Researcher: The target is reverse rubrerythrin-2: MKKLFKCSVCGYVFEGEAAPEKCPKCSVGAEKFEELSSEAAEKIYRSNRTNDIHMEIIALASKIVELSIEGIKDDLDPKCVAAFKQAKDEAWIIKQRSKTELAGHMNLGKW

The starting minibinder is: GRPYVSRALKRMAQRTVQLSPEHREDLRELAELTAKHQPGVFDEFMLDGNLDFDAVVRFLRNA

Backbone model:
């Protein structure tokens, strides 16, 4: 059964069955590691699916932005270019919203 | 045992092979944000005061 341990000195987070003998970053001993509570660990693991969905949305929105930029450069006619400009702006907003949600999740221990 | 890294960040790193420069920039931003909330997780990948992003991507793919 895997657990999460945090170095009280440097903040390094280790996943395993027990704290490591030494912190991989700052070399302090296992006694400086604190096991995250079951509640804190569950928040992290419970958020995995939602965070995966945000990452997928970011990737898809970025592709829409790329295609929209290509369409604007192709410059077929003003109405078509306007449609690409709209797609670019809306996809950018979608991407930034998901990035903002992920940043908030990190601040709330859901990461 | 290993360093904890969010599943979402690992999955995004797996997609960088097919990513545009914009997707690489998104991954970089999220990796840096992760490092702020998990101090030290990527510090060993600092090079000349900058994050060695290629090393981070290799790490994330194997984590």
């Amino acid at each position: 059964m895997k657990k999460l341990f945090k170095c009280s000195v440097c903040g390094y987070v280790f996943e395993g069955e027990a704290a490591p003998e030494k912190c991989p970053k700052c070399s302090v001993g296992a006694e400086k590691f604190e096991e995250l509570s079951s509640e804190a660990a569950e928040k992290i693991y419970r958020s995995n699916r939602t965070n995966d969905i945000h990452m997928e949305i970011i990737a898809l929105a970025s592709k829409i932005v790329e295609l929209s930029i290509e369409g604007i450069k192709d410059d077929l006619d003003p109405k078509c270019v306007a449609a690409f400009k709209q797609a670019k702006d809306e996809a950018w907003i979608i991407k930034q919203r998901s990035k903002t949600e992920l940043a908030g999740h990190m601040n709330l221990g859901k990461w | 045992g290993r360093p904890y890294v969010s599943r979402a960040l690992k999955r995004m790193a797996q997609r960088t092979v097919q990513l545009s420069p914009e997707h690489r920039e998104d991954l970089r931003e999220l990796a840096e944000l992760t490092a702020k909330h998990q101090p030290g997780v990527f510090d060993e990948f600092m090079l000349d005061g900058n994050l060695d992003f290629d090393a981070v991507v290799r790490f994330l793919r194997n984590a």

Modeller: All structures and shifts in binding discussed here are computed, and none is confirmed by measurement.

Researcher: What does Leu33Asp do in the binder's second helix?

Modeller: It is predicted to weaken binding greatly. Leu33 rests against the target's Ala103 and Met106, whereas the aspartate variant has no reliable bound arrangement. Burying a charge against these nonpolar side chains is probably costly. The starting design remains our reference.

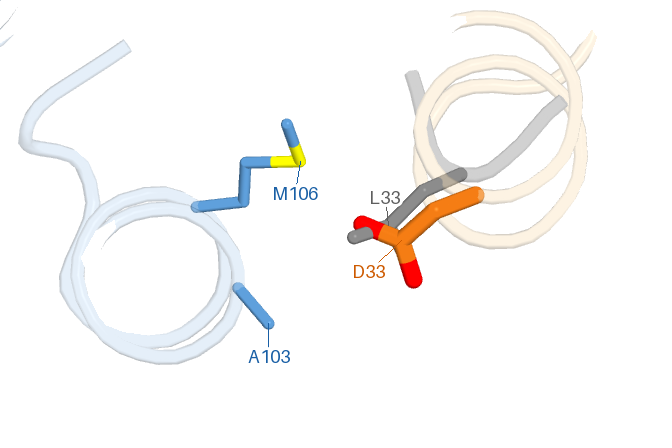
Leu33Asp is overlaid on the reference pose, with the old side chain gray, the new one orange and target Ala103 and Met106 blue. The close-ups each come from a single predicted structure, whose polar contacts are dashed; a bond that most other predictions lack is treated as absent in the text.

Researcher: And Met46Gln, in a binder loop?

Modeller: It outperforms the reference in silico and replaces it. Neither side chain makes a lasting target contact. Elsewhere, binder Pro39 gains contact with target Lys25, while binder His37 loses its hydrogen bond to target Asn107. These shifts do not clearly explain the gain.

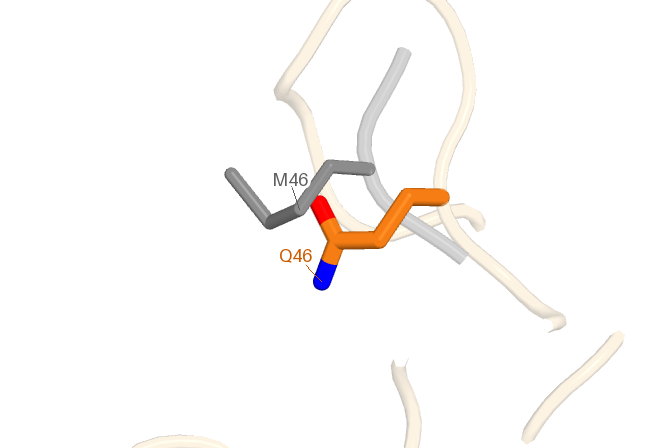
Met46Gln is shown with no target residue close enough to draw.

Researcher: How about His23Gln + Leu30Ile, both in the second helix?

Modeller: The calculation favors this variant, making it the reference. Gln23 keeps histidine's contact with target Ala59 and adds a hydrogen bond to its backbone. Ile30 still meets target Met55 but trades Leu102 for Trp111. Binder Met12 also reaches Ala59, although binder Glu22 comes near the like charge of target Glu66. The new hydrogen bond or the rearranged nonpolar packing could help, but neither change is isolated.

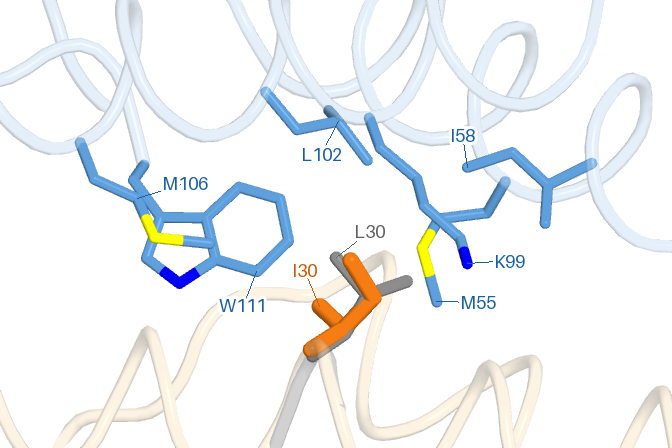
Leu30Ile is shown among target Met55, Ile58, Lys99, Leu102, Met106 and Trp111.

Researcher: What happens with the loop change Val41Ala?

Modeller: It scores far below the reference. Val41 only grazes target Tyr12, yet the alanine variant cannot be placed with confidence. So slight a contact hardly explains the loss; valine may support the shape of the binder's own loop.

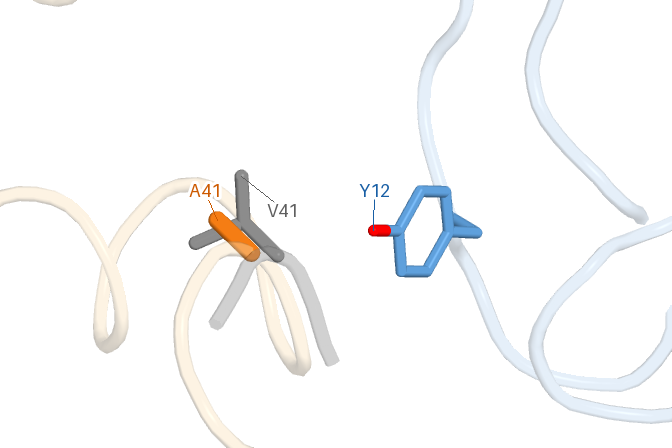
Val41Ala is overlaid on the reference pose beside target Tyr12.

Researcher: And Tyr4Phe + Gln38Leu, in separate loops?

Modeller: The pair is strongly disfavored by the calculation, with no dependable complex. Tyr4 nestles among target Leu4, Val13, Glu15, Ile44 and Trp111, and hydrogen-bonds to the backbones of Val13 and Trp111. Phenylalanine keeps the ring but lacks the hydroxyl for the Trp111 bond. Binder Gln38, which only brushes Trp111, also loses its polar group, so either change could be responsible.

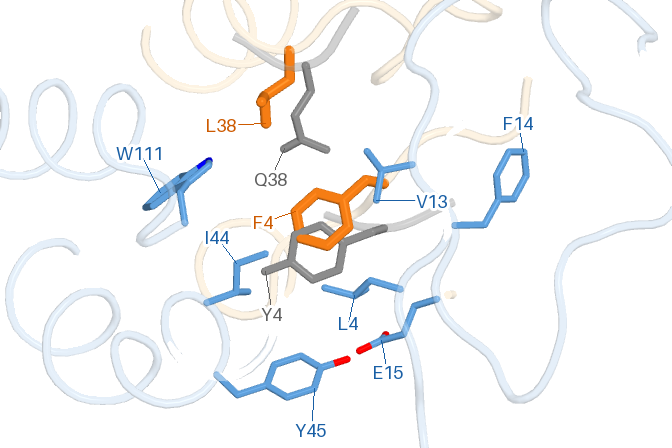
Tyr4Phe + Gln38Leu is overlaid on the reference pose near target Leu4, Val13, Glu15, Ile44 and Trp111.

Researcher: How does Ser6Lys + Asp43Lys fare, again in loops?

Modeller: It underperforms badly in silico, and its placement is uncertain. In the reference, Ser6 lies against target Trp111 and Asp43 forms a salt bridge with target Lys25. Lysine could crowd the first site and turn attraction into repulsion at the second, but their contributions cannot be separated.

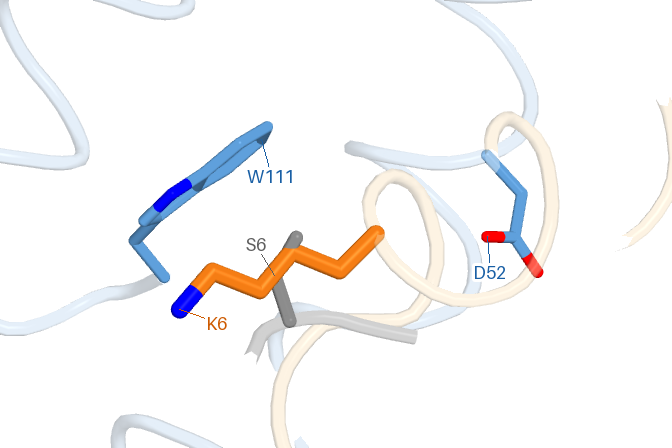
Ser6Lys is overlaid on the reference pose with target Asp52 and Trp111.

Researcher: What about Ala8Ile + Leu27Arg, in the first and second helices?

Modeller: Predicted binding falls sharply, with no trustworthy arrangement. Ala8 fits against target Asn51, Asp52 and Trp111, where a branched side chain may lack room. Leu27 has only a glancing contact with target Met55, but arginine might disturb the binder's own packing. Either could account for the loss.

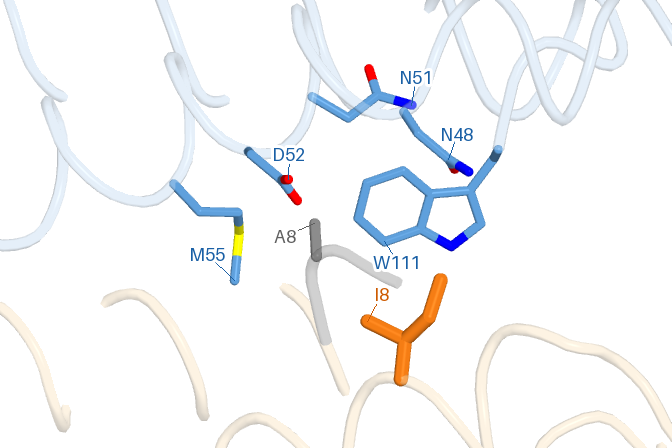
Ala8Ile is overlaid on the reference pose among target Asn48, Asn51, Asp52, Met55 and Trp111.

Researcher: And Ser6Glu alone?

Modeller: This scores far below the reference. Serine's contact with target Trp111 gives way to an unresolved interface. Since variants with either charge here fare poorly, a long charged side chain probably fits badly beside that ring, though only glutamate is examined alone.

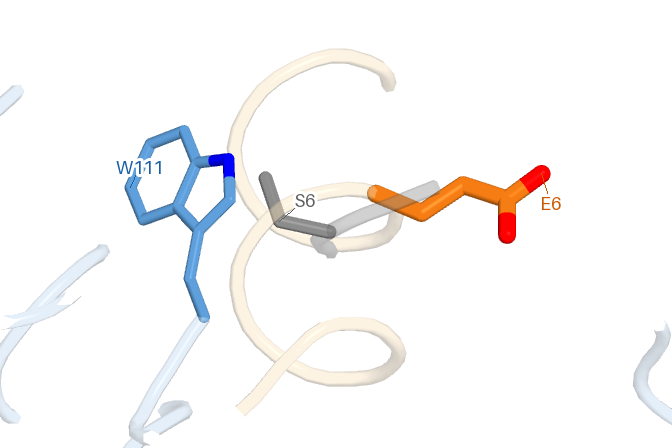
Ser6Glu is overlaid on the reference pose beside target Trp111.

Researcher: What does Tyr4Ala do?

Modeller: It is predicted to weaken binding severely, leaving no convincing complex. Alanine could still pair its backbone with target Val13, but has neither ring nor hydroxyl. The tyrosine side chain therefore seems to be an anchor, bridging the target's strands, Ile44 and Trp111.

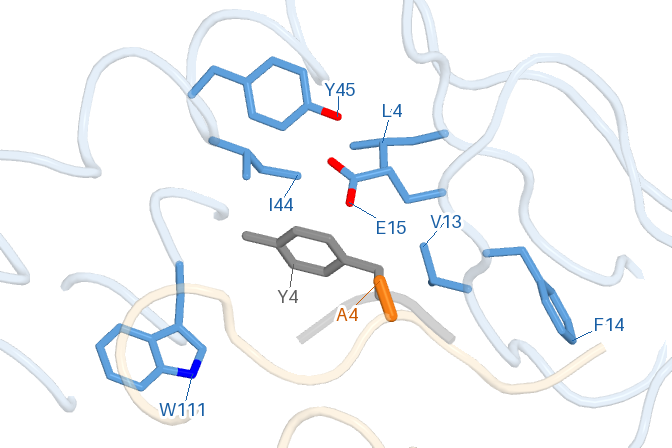
Tyr4Ala is overlaid on the reference pose among target Leu4, Val13, Glu15, Ile44 and Trp111.

Researcher: How about Val17Pro, in the first helix?

Modeller: It scores far above the reference and takes its place. Neither residue consistently touches the target. Binder Pro39 gains contact with target Gly11, binder Met12 leaves target Ala59, and the close approach of like charges between binder Glu22 and target Glu66 disappears. Proline restricts the backbone and may shape the turn toward the second helix, but the contacts alone do not explain so large a gain.

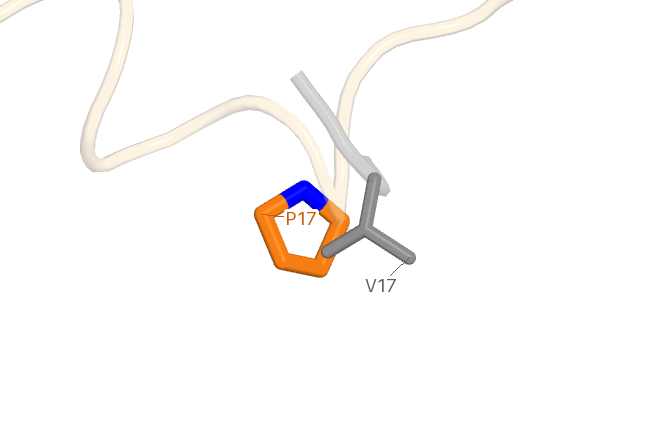
Val17Pro is shown with no target residue near enough to include.

Researcher: And Arg7Leu, in the same helix?

Modeller: It underperforms the reference in silico. Leucine preserves the contact with target Asn48 but loses arginine's salt bridge to target Asp52. That suggests the charge contributes something that packing alone cannot supply.

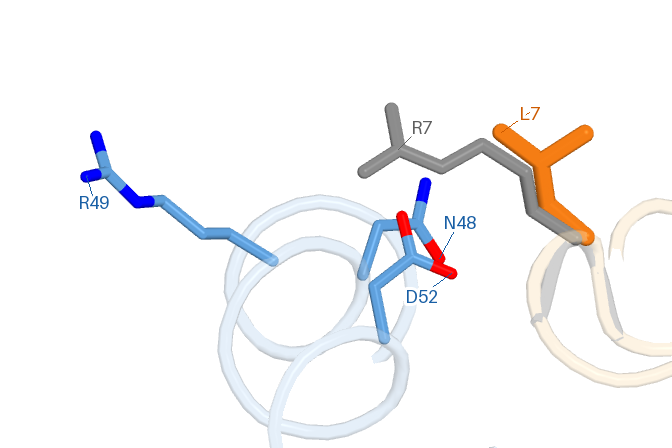
Arg7Leu is shown with target Asn48, Arg49 and Asp52.

Researcher: What about its neighbour, with Ala8Arg?

Modeller: The calculation strongly disfavors it and finds no reliable placement. Although target Asp52 offers an opposite charge, the space alanine occupies against it, Asn51 and Trp111 is probably too tight for arginine. That also fits the earlier variant containing Ala8Ile.

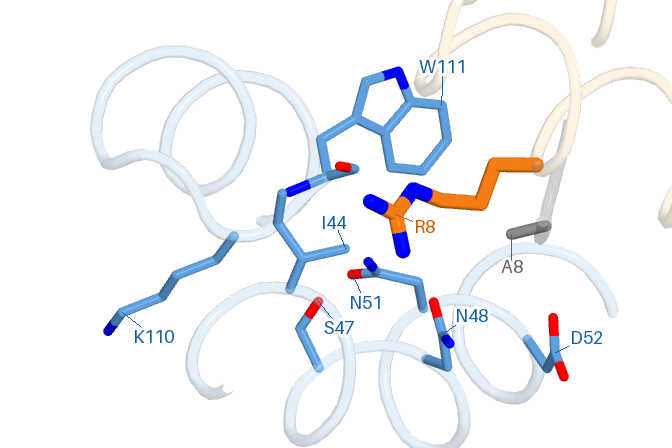
Ala8Arg is overlaid on the reference pose near target Asn48, Asn51, Asp52 and Trp111.

Researcher: How does Ile30Val compare?

Modeller: It scores about level with the reference, so isoleucine stays. Valine keeps the contacts with target Met55 and Trp111, while binder Leu33 picks up target Ala103. This site apparently tolerates a slightly smaller branched, nonpolar side chain.

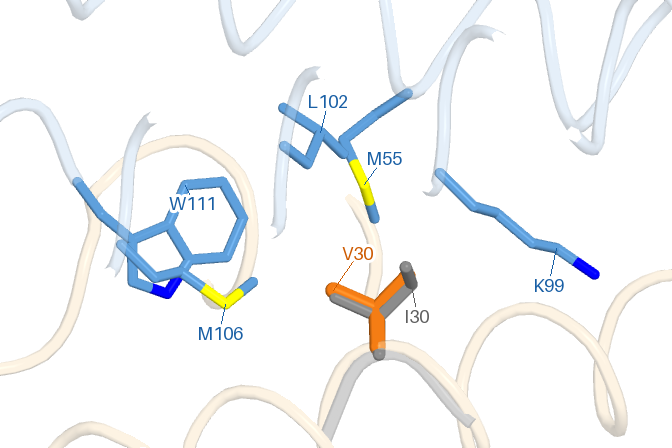
Ile30Val is shown among target Met55, Lys99, Leu102, Met106 and Trp111.

Researcher: And Pro3Lys + Glu22Arg, in the opening loop and second helix?

Modeller: Predicted binding is essentially unchanged, and the reference stands. Lys3 meets target Tyr12 as proline does. Arg22 still touches target Ser62 and Glu66 and adds Val65, but loses the salt bridge to Lys95 and the backbone hydrogen bond to Glu66. Binder Arg2 nears the like charge of target Lys2, and binder Pro39 leaves target Gly11 and Lys25. Both positions may be tolerant, or the effects may cancel.

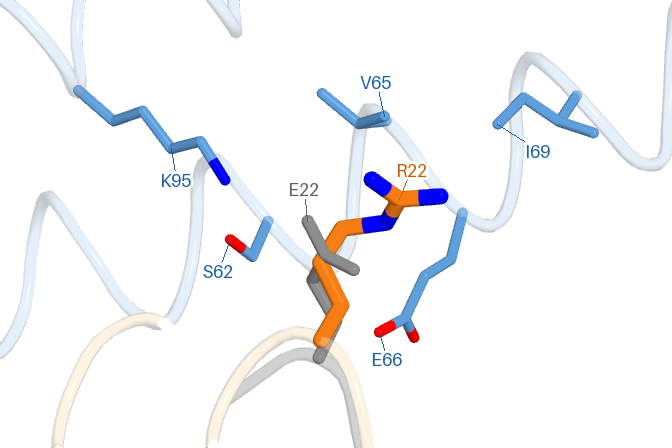
Glu22Arg is shown with target Ser62, Val65, Glu66, Ile69 and Lys95.

Researcher: What happens with Ala8Gly + Pro39Leu?

Modeller: The variant falls far below the reference in silico, with no clear binding mode. Glycine removes the methyl group facing target Asn51, Asp52 and Trp111. Leucine replaces a rigid loop residue resting on target Cys10, Gly11 and Lys25. Either change could spoil the fit or loosen the backbone.

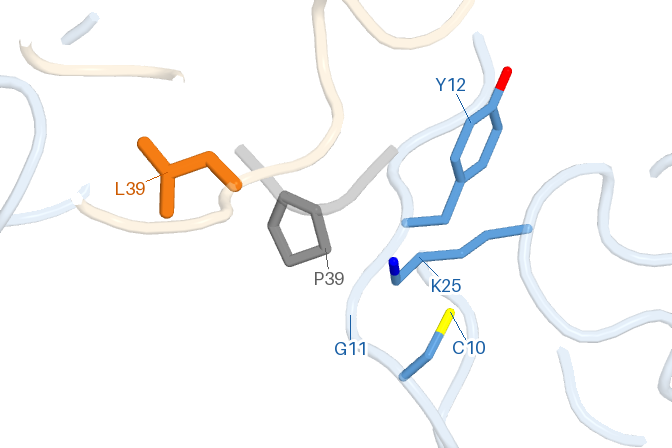
Pro39Leu is overlaid on the reference pose beside target Cys10, Gly11, Tyr12 and Lys25.

Researcher: And Arg7Phe + Pro39Leu?

Modeller: This pair is heavily disfavored by the calculation, and its interface is undetermined. Phenylalanine cannot form arginine's salt bridge with target Asp52. Pro39Leu is common to two poor variants, which casts suspicion on it, but it never appears alone.

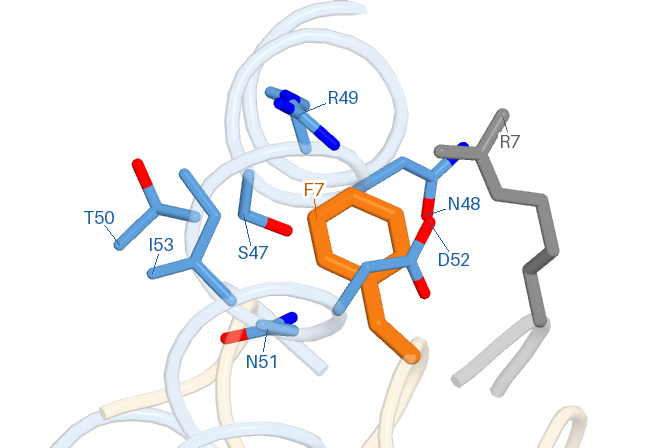
Arg7Phe is overlaid on the reference pose near target Asn48, Arg49, Asn51 and Asp52.

Researcher: Which design comes out best overall?

Modeller: The one carrying Val17Pro + His23Gln + Leu30Ile + Met46Gln, which scores far above the start and has a confidently predicted interface: GRPYVSRALKRMAQRTPQLSPEQREDLREIAELTAKHQPGVFDEFQLDGNLDFDAVVRFLRNA

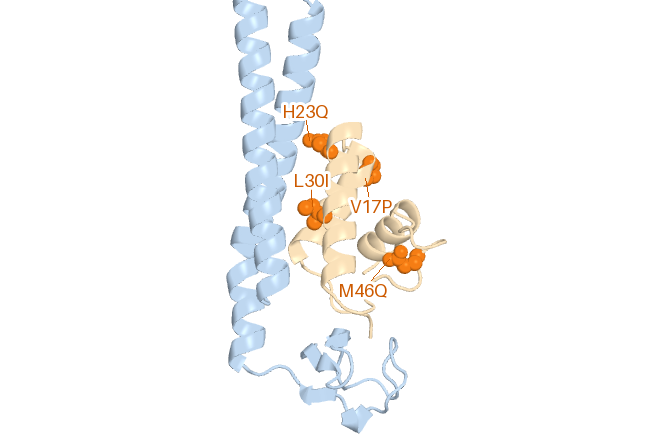
The final complex shows the target in pale blue and the binder in pale orange, with side chains that differ from the start as orange spheres.

Researcher: What does this target want from a binder?

Modeller: The predictions favor a close fit around target Trp111, with tyrosine at binder position 4 and small residues, serine and alanine, at 6 and 8. Along the second helix they favor nonpolar side chains: isoleucine or valine at 30 against target Met55 and Trp111, and leucine at 33 against target Met106.

Complementary charges surround that packing. Binder Arg7 pairs with target Asp52 and is preferred over leucine. The modelled complex also pairs binder Arg11 and Arg15 with target Asp52 and Glu56, binder Asp26 and Glu29 with the target's Lys95 and Lys99 patch, and binder Asp43 with target Lys25, though no variant isolates these.

The calculation supports keeping binder Pro17, Val41 and Gln46 despite little or no target contact, and more tentatively Gln23 and Pro39. It argues against trimming the side chains at 4 or 41, putting long charged residues at 6 or 8, and introducing an acid at 33.